# Fitting a nanobody to a Desulfurococcaceae nucleotide-binding protein

How can one binder satisfy both charged and oily side chains? The site on this nucleotide-binding protein from Desulfurococcaceae mixes the two, and burying a charge without a partner can cost more than covering a hydrophobic patch gains. All structures and outcomes here are computed predictions, unverified by experiment.

Target sequence, possibly a single domain: MGRVVLDTSVVAKSVLAPPRYLERDIYKREIETRQKIRVILSLLEKMNYKVFFPKAGIIEVASVLKRSGMPREHVLKVVESLNNTFIVIDEDVVYDKALEVALTTAPSGFDTYFLALALLTDSLLVTDDKGMANQARRLRLNVIFVRETSTEEIRAKLLGQ

Starting nanobody: QVQLQESGGGLVQAGGSLRLSCAASGSTSSIRVSDWDRQAPGKQRELVATILPGDVLAYADSVKGRFTISRDNAKNTVYLQMNSLKPEDTAVYYCNAHVPRRGGIGLDYWGQGTQVTVSS

Predicted complex (target, then binder):
């Protein structure tokens, strides 16, 4: 049974459509990225993956969704879904490892908790943030950087091929 | 390699208690994470509790305050103390040991499972 940490970029893109005002090539990439995220989420459910998520990350998702124009009631439904679907981890448990990560690679504050949780649980990290992916590689984590990973590679990693 | 043996399951009345044990043998010093999962009939396996070498990581919301995961390093054994049992706790309980692998996804080792049945 697999172990995964999804970061805020993946969760947000799973529920938000890319803005239509994006430059053409960027919009195409974002559409393809969202399609890959859907494949990932489907495989995680089908293969019954344990999905770990830091509690602070739920607040970060809520803030991102609200700033993107999502109505209050819809944001609260997403928050409820995350709490019911993911293994949500309190910061106290992650704190010592998060401090170690902060002192090793100096990521941003929220990134620190995602990286620390992936280390503690020996989880595959899935992100569409290049900075997060680079930090994960420096920490020797297994990582999927969604926009730069083919659907075939995604399937191989999640199905154990 | 790691081998796991669960014990302590059985039939108990609602409100009762059981203690499950998961004895590990083999390369036990390589274990990074230990879990208790359960599977009720017709349902997917779900996490019950997770423990790291130095600290408890998580409990499922449905068991918080009633179940306690612990570890005895001298015996290479992980325990699940289950108090205030309810009929919805009826399931096969599995222990898992997760071992990181250099250059890849870590390996999970599972026990055979132990049946817990809570009668009303």
């Amino acid at each position: 049974m697999g172990r995964v940490v999804l970061d805020t970029s993946v969760v947000a893109k799973s529920v938000l459509a890319p803005p239509r005002y994006l430059e053409r090539d960027i919009y195409k990439r974002e559409i393809e990225t969202r399609q890959k995220i859907r494949v990932i989420l489907s495989l995680l459910e089908k293969m019954n993956y344990k999905v770990f998520f830091p509690k602070a990350g739920i607040i970060e998702v809520a803030s991102v969704l609200k700033r993107s124009g999502m109505p209050r009631e819809h944001v609260l439904k997403v928050v409820e879904s995350l709490n019911n679907t993911f293994i949500v981890i309190d910061e106290d448990v992650v704190y010592d490892k998060a401090l170690e990560v902060a002192l090793t690679t100096a990521p941003s504050g929220f990134d620190t908790y995602f990286l620390a949780l992936a280390l503690l649980t020996d989880s595959l990290l899935v992100t569409d943030d290049k900075g997060m992916a680079n930090q994960a590689r420096r920490l020797r984590l297994n990582v999927i950087f969604v926009r730069e990973t083919s659907t075939e590679e995604i399937r191989a990693k999640l199905l154990g091929q | 390699q790691v081998q796991l043996q669960e014990s302590g399951g059985g039939l108990v009345q609602a409100g009762g208690s059981l203690r499950l044990s998961c004895a590990a043998s083999g390369s036990t010093s390589s274990i990074r994470v230990s879990d208790w999962d359960r599977q009720a009939p017709g349902k997917q396996r779900e996490l019950v509790a997770t423990i790291l070498p130095g600290d408890v990581l998580a409990y499922a919301d449905s068991v918080k305050g009633r179940f306690t995961i612990s570890r005895d390093n001298a015996k290479n054994t992980v325990y699940l103390q289950m108090n205030s049992l309810k009929p919805e706790d009826t399931a096969v309980y599995y222990c898992n040991a997760h071992v990181p692998r250099r250059g890849g996804i870590g390996l999970d080792y599972w026990g055979q499972g132990t049946q817990v049945t809570v009668s009303s």

Numbering runs sequentially along each chain, without an antibody scheme. Each candidate is compared with the baseline, the best design so far. Replacements are always in the binder.

## 1. D108L

CDR3's D108 forms a salt bridge with target R3. What happens with leucine here?

Result: Predicted binding is much weaker, and the baseline stays. The candidate cannot be placed reliably, probably because leucine leaves R3 without an important charge partner.

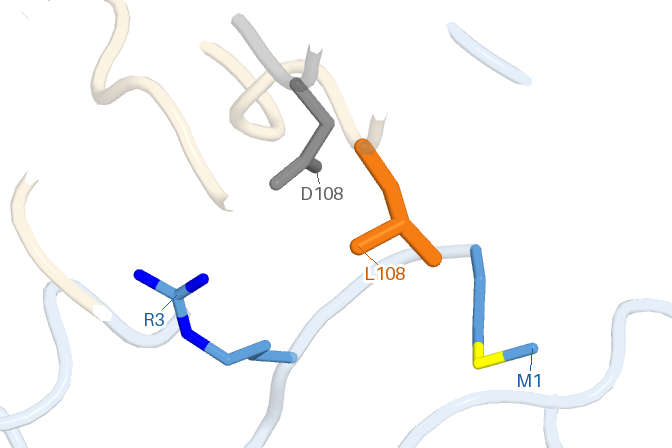
D108L near target M1 and R3, with the old side chain gray, the new one orange and target residues blue. Only one of the repeated predictions is pictured each time, with dashes for its possible hydrogen bonds; only those that persist from model to model count as bonds in the text.

## 2. L57I

CDR2's L57 rests against target F52, I89 and V93. How does its isomer compare?

Result: Predicted affinity increases, and L57I enters the baseline. I57 only grazes V93, but binder L52 gains target T121, binder V56 meets target V93, and binder K64 pairs with target D90. Binder R32, V33 and R45 lose contacts. The benefit may come from the interface resettling.

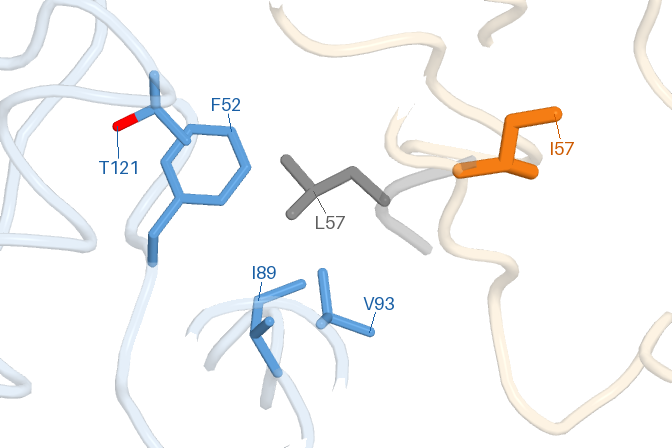
L57I with target F52, I89, V93 and T121.

## 3. H98R and I105L

In CDR3, H98 lies against target R3 and D122, hydrogen bonding to both, while I105 contacts target K157. What do arginine and leucine do?

Result: The pair is predicted to weaken binding greatly and is dropped. R98 forms a salt bridge with D122 but brings positive charge near R3. L105 meets target N142 and Q161, and binder N96 loses its bond to target K50. Repulsion is plausible, though neither replacement is isolated.

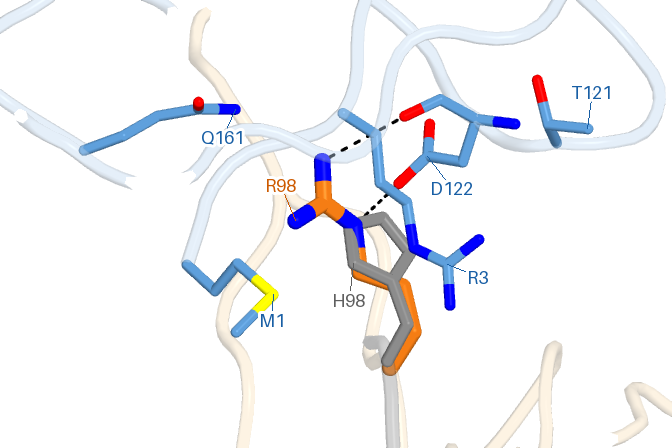
H98R with target R3, T121 and D122.

## 4. I105P

Binder I105 leans on target K157. What follows from a backbone-restricting proline?

Result: Predicted affinity hardly moves, so I105 stays. P105 contacts target Q161 instead, and the bond from binder N96 to target K50 disappears. Neither lost contact seems essential.

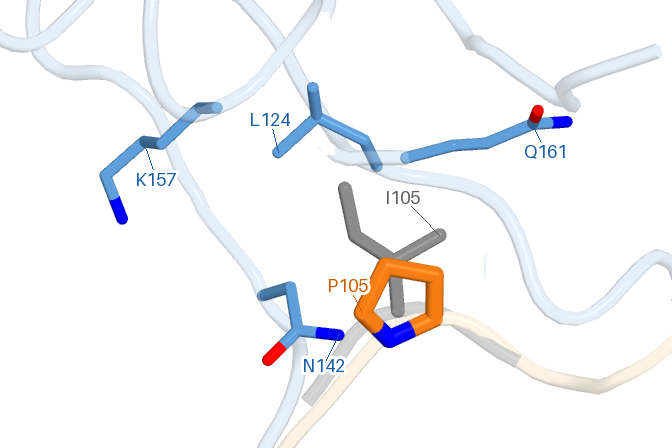
I105P with target N142, K157 and Q161.

## 5. N96Q

CDR3's N96 hydrogen bonds to target R3 and K50. Does a longer amide matter?

Result: Predicted binding is about the same, and N96 remains. Q96 bonds only to K50, suggesting some freedom in how an amide serves this basic patch.

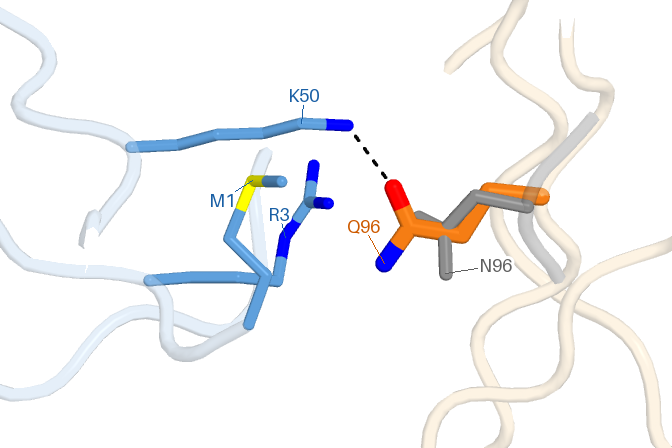
N96Q with target M1, R3 and K50.

## 6. N96W

How does tryptophan compare with binder N96, the hydrogen-bond partner of target R3 and K50?

Result: Predicted affinity decreases sharply, and the baseline holds. No dependable binding arrangement emerges. The large ring may crowd these charges, and it lacks the amide oxygen that accepts their hydrogen bonds.

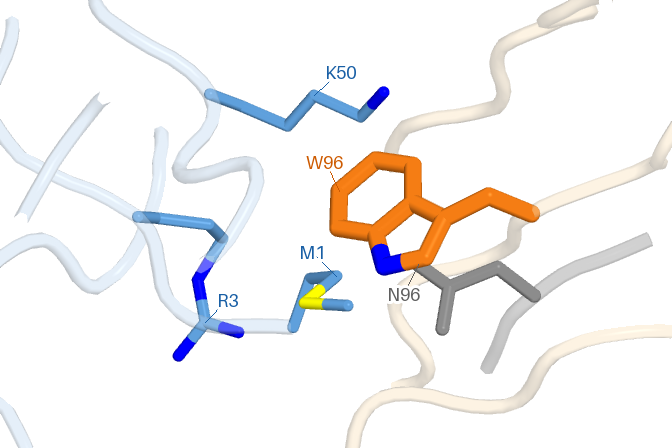
N96W with target M1, R3 and K50.

## 7. G103W and G104S

In CDR3, G103 brushes target N142, and G104 bonds to it through the backbone. What happens when both gain side chains?

Result: Predicted binding is far weaker, so both glycines stay. The model cannot settle on a complex. Added bulk or lost flexibility could be responsible, but the replacements cannot be judged separately.

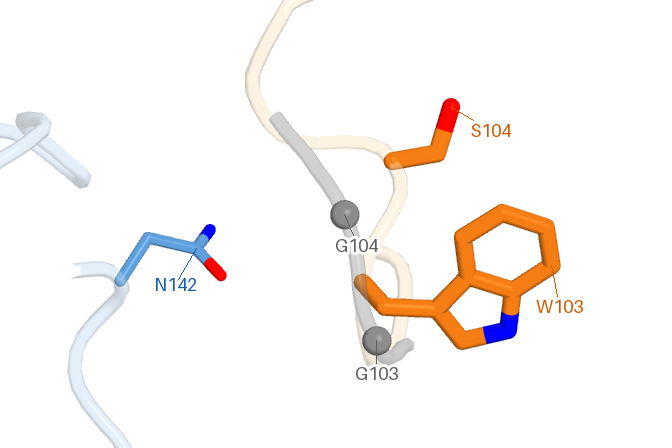
G103W and G104S laid onto the earlier design's pose, near target N142.

## 8. G106N

CDR3's G106 makes only glancing contact with target D122. What does asparagine change?

Result: G106N is predicted to weaken binding substantially and is discarded. Its placement is uncertain, so contacts offer no explanation. The loop may need glycine's small size or backbone freedom.

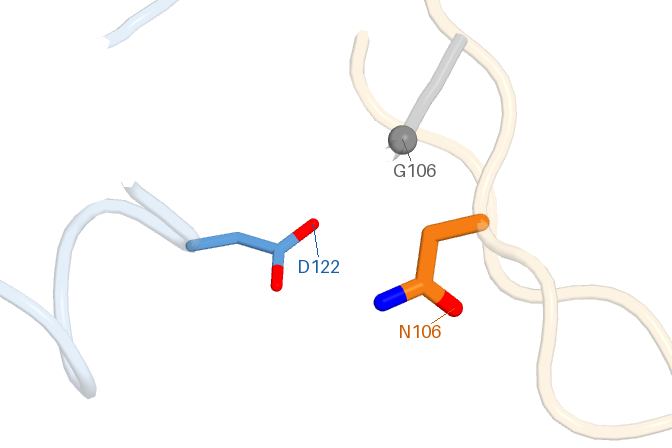
G106N laid onto the earlier design's pose, near target D122.

## 9. D35W

CDR1's D35 forms salt bridges with target R3 and K50. How does tryptophan fare?

Result: Predicted affinity decreases steeply, leaving the baseline intact. No trustworthy complex is found. Losing the negative charge and adding bulk probably both hurt.

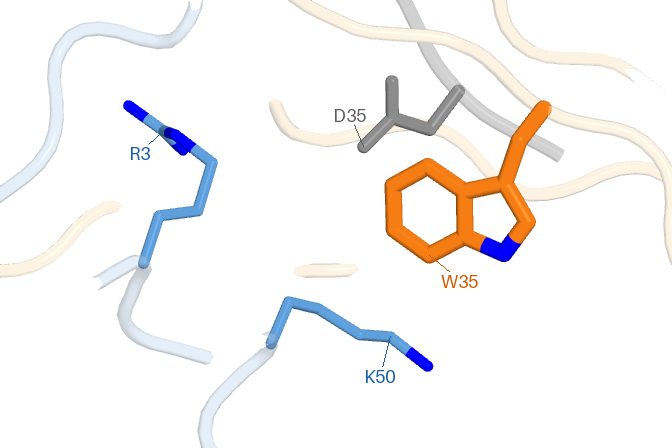
D35W with target R3 and K50.

## 10. V33I and L52M

CDR1's V33 touches target R3, and CDR2's L52 touches target L120 and T121. What do two different hydrophobic shapes bring?

Result: Together they are predicted to strengthen binding, and both join the baseline. I33 reaches T121 as well as R3, M52 keeps only L120, and binder V56 gains L120. Binder N96 loses its bond to target K50. Better packing around L120 and T121 is a likely reason, but neither replacement can be credited alone.

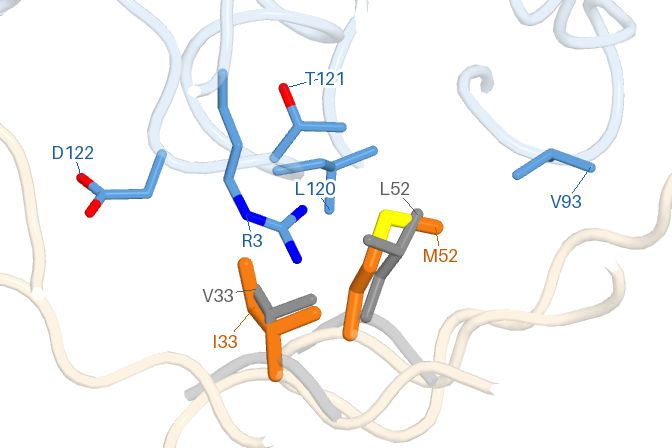
V33I and L52M with target R3, V93, L120 and T121.

## 11. D35W

Binder D35 still pairs with target R3 and K50. How does tryptophan behave in the updated baseline?

Result: Predicted binding is again much weaker, and D35 stays. The candidate has no reliable placement, suggesting that the improved surroundings cannot compensate for losing this acid.

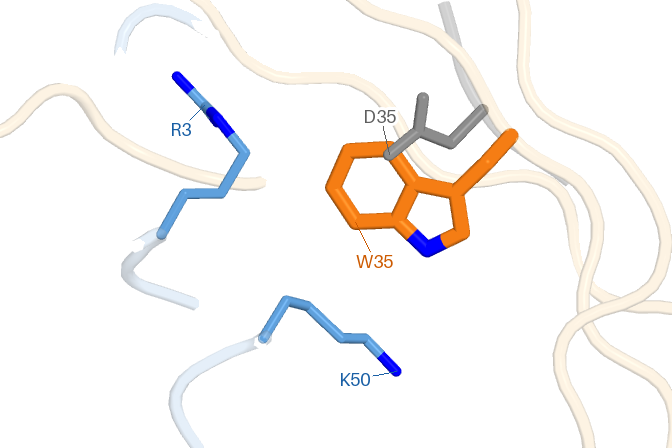
D35W in the updated baseline, with target R3 and K50.

## 12. P53V

CDR2's P53 only skims target L120. What changes with valine?

Result: Predicted binding is stronger, and P53V is carried forward. V53 nestles against L120 and forms a backbone-to-backbone hydrogen bond with it, while binder M52 gains target T121. Proline lacks a backbone NH, so removing it plausibly permits this bond.

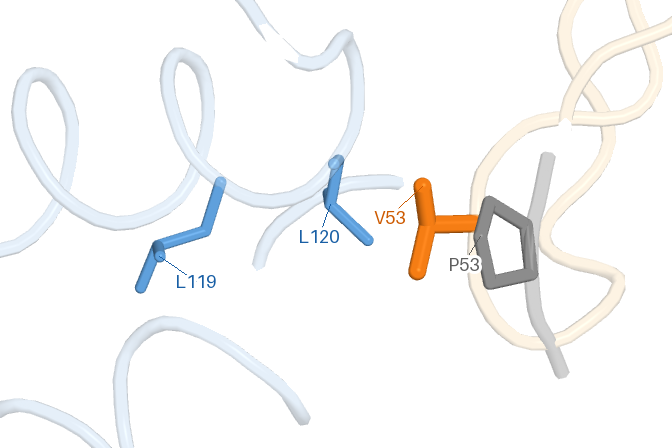
P53V with target L119 and L120.

## 13. I105F

Binder I105 now lightly touches target Y49, N142 and K157. Does an aromatic ring make a difference?

Result: Predicted affinity is essentially unchanged, so I105 is kept. F105 lies against target L124, N142 and K157. As with proline, different contacts have little effect, suggesting a permissive position.

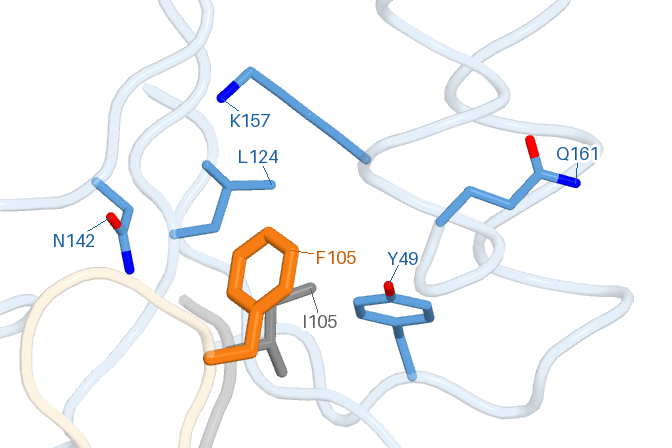
I105F with target Y49, L124, N142 and K157.

## 14. N96Q

Binder N96 now hydrogen bonds only to target R3. How does glutamine compare in this setting?

Result: Predicted binding stays level, and the baseline stands. Q96 bonds to target K50 instead, apparently an even trade.

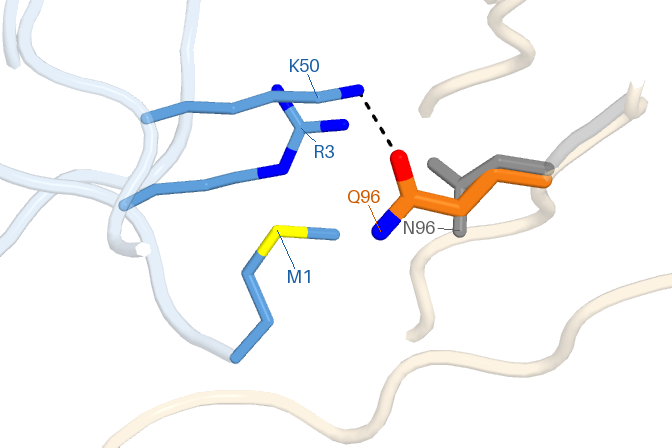
N96Q in the current baseline, with target R3 and K50.

## 15. G104F

The backbone of binder G104 bonds to target N142. What does phenylalanine do here?

Result: Little change in affinity is predicted, and G104 remains. F104 preserves the bond, so glycine seems dispensable here. This casts suspicion on G103W in candidate 7, although serine alone is untested.

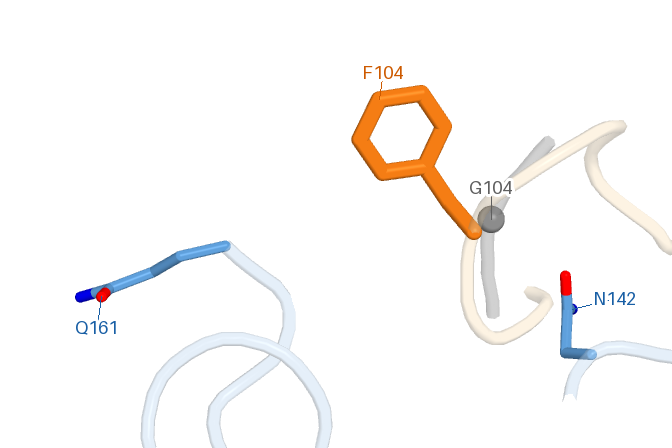
G104F with target N142 and Q161.

## 16. I33N

Binder I33 sits against target R3 and T121. How does a polar side chain of similar size compare?

Result: Predicted affinity decreases, so I33 stays. N33 bonds to the backbone of target L120, but binder M52 loses T121 and binder V53 loses its backbone bond. A like-charge approach between binder D61 and target D90 also disappears. The lost packing and backbone pairing probably outweigh the gains.

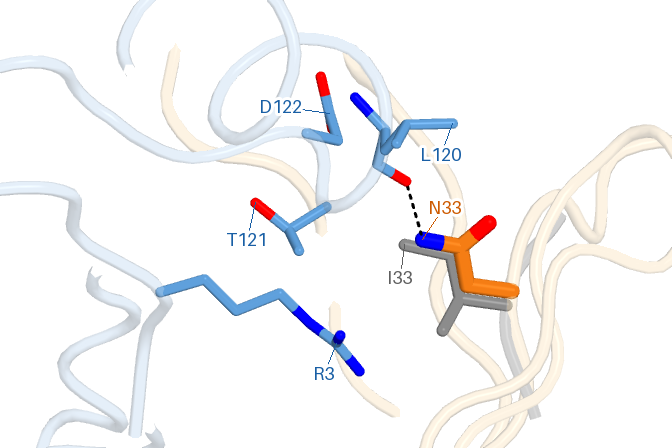
I33N with target R3, L120 and T121.

## 17. V53R

Binder V53 contacts target L120 and bonds to its backbone. What does a positive charge change?

Result: Predicted binding is comparable, and V53 is retained. R53 keeps both interactions and adds a salt bridge with target D122, perhaps offset by the cost of desolvating and ordering arginine. The shared backbone bond seems to matter more than the side chain.

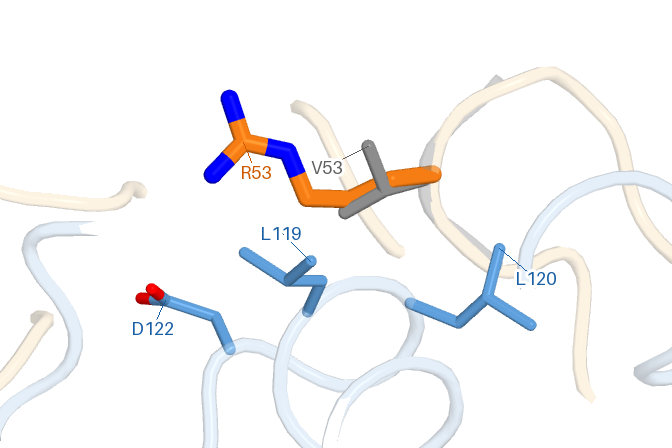
V53R with target L119, L120 and D122.

## What this target wants

The best design is candidate 12, carrying V33I, L52M, P53V and L57I. Its predicted binding is far stronger than the starting nanobody's, and its interface is modelled with confidence.

Final sequence: QVQLQESGGGLVQAGGSLRLSCAASGSTSSIRISDWDRQAPGKQRELVATIMVGDVIAYADSVKGRFTISRDNAKNTVYLQMNSLKPEDTAVYYCNAHVPRRGGIGLDYWGQGTQVTVSS

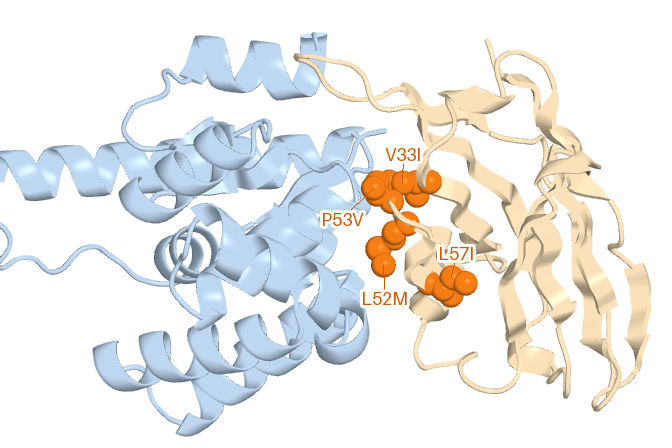
The final complex, with the target pale blue, the binder pale orange and side chains that differ from the start as orange spheres.

The predictions favor acids facing the target's basic strands: binder D35 against R3 and K50, and binder D108 against R3. Binder D37 also pairs with K50, though it is never varied. Nearby, they favor an amide at binder position 96 and keeping H98, which links target R3 and D122.

Around target V93, L120 and T121, they favor the binder's hydrophobic I33, M52 and I57, with a residue at 53 whose backbone can bond to L120. Binder positions 104 and 105 tolerate some variety without a predicted gain.

The predictions argue against replacing D35 or D108 with hydrophobic residues, and against tryptophan at 96, asparagine at 33 or 106, and proline at 53. Arginine at 98 and bulk at 103 remain suspect, having appeared only alongside other replacements. An added contact or salt bridge does not by itself raise predicted affinity.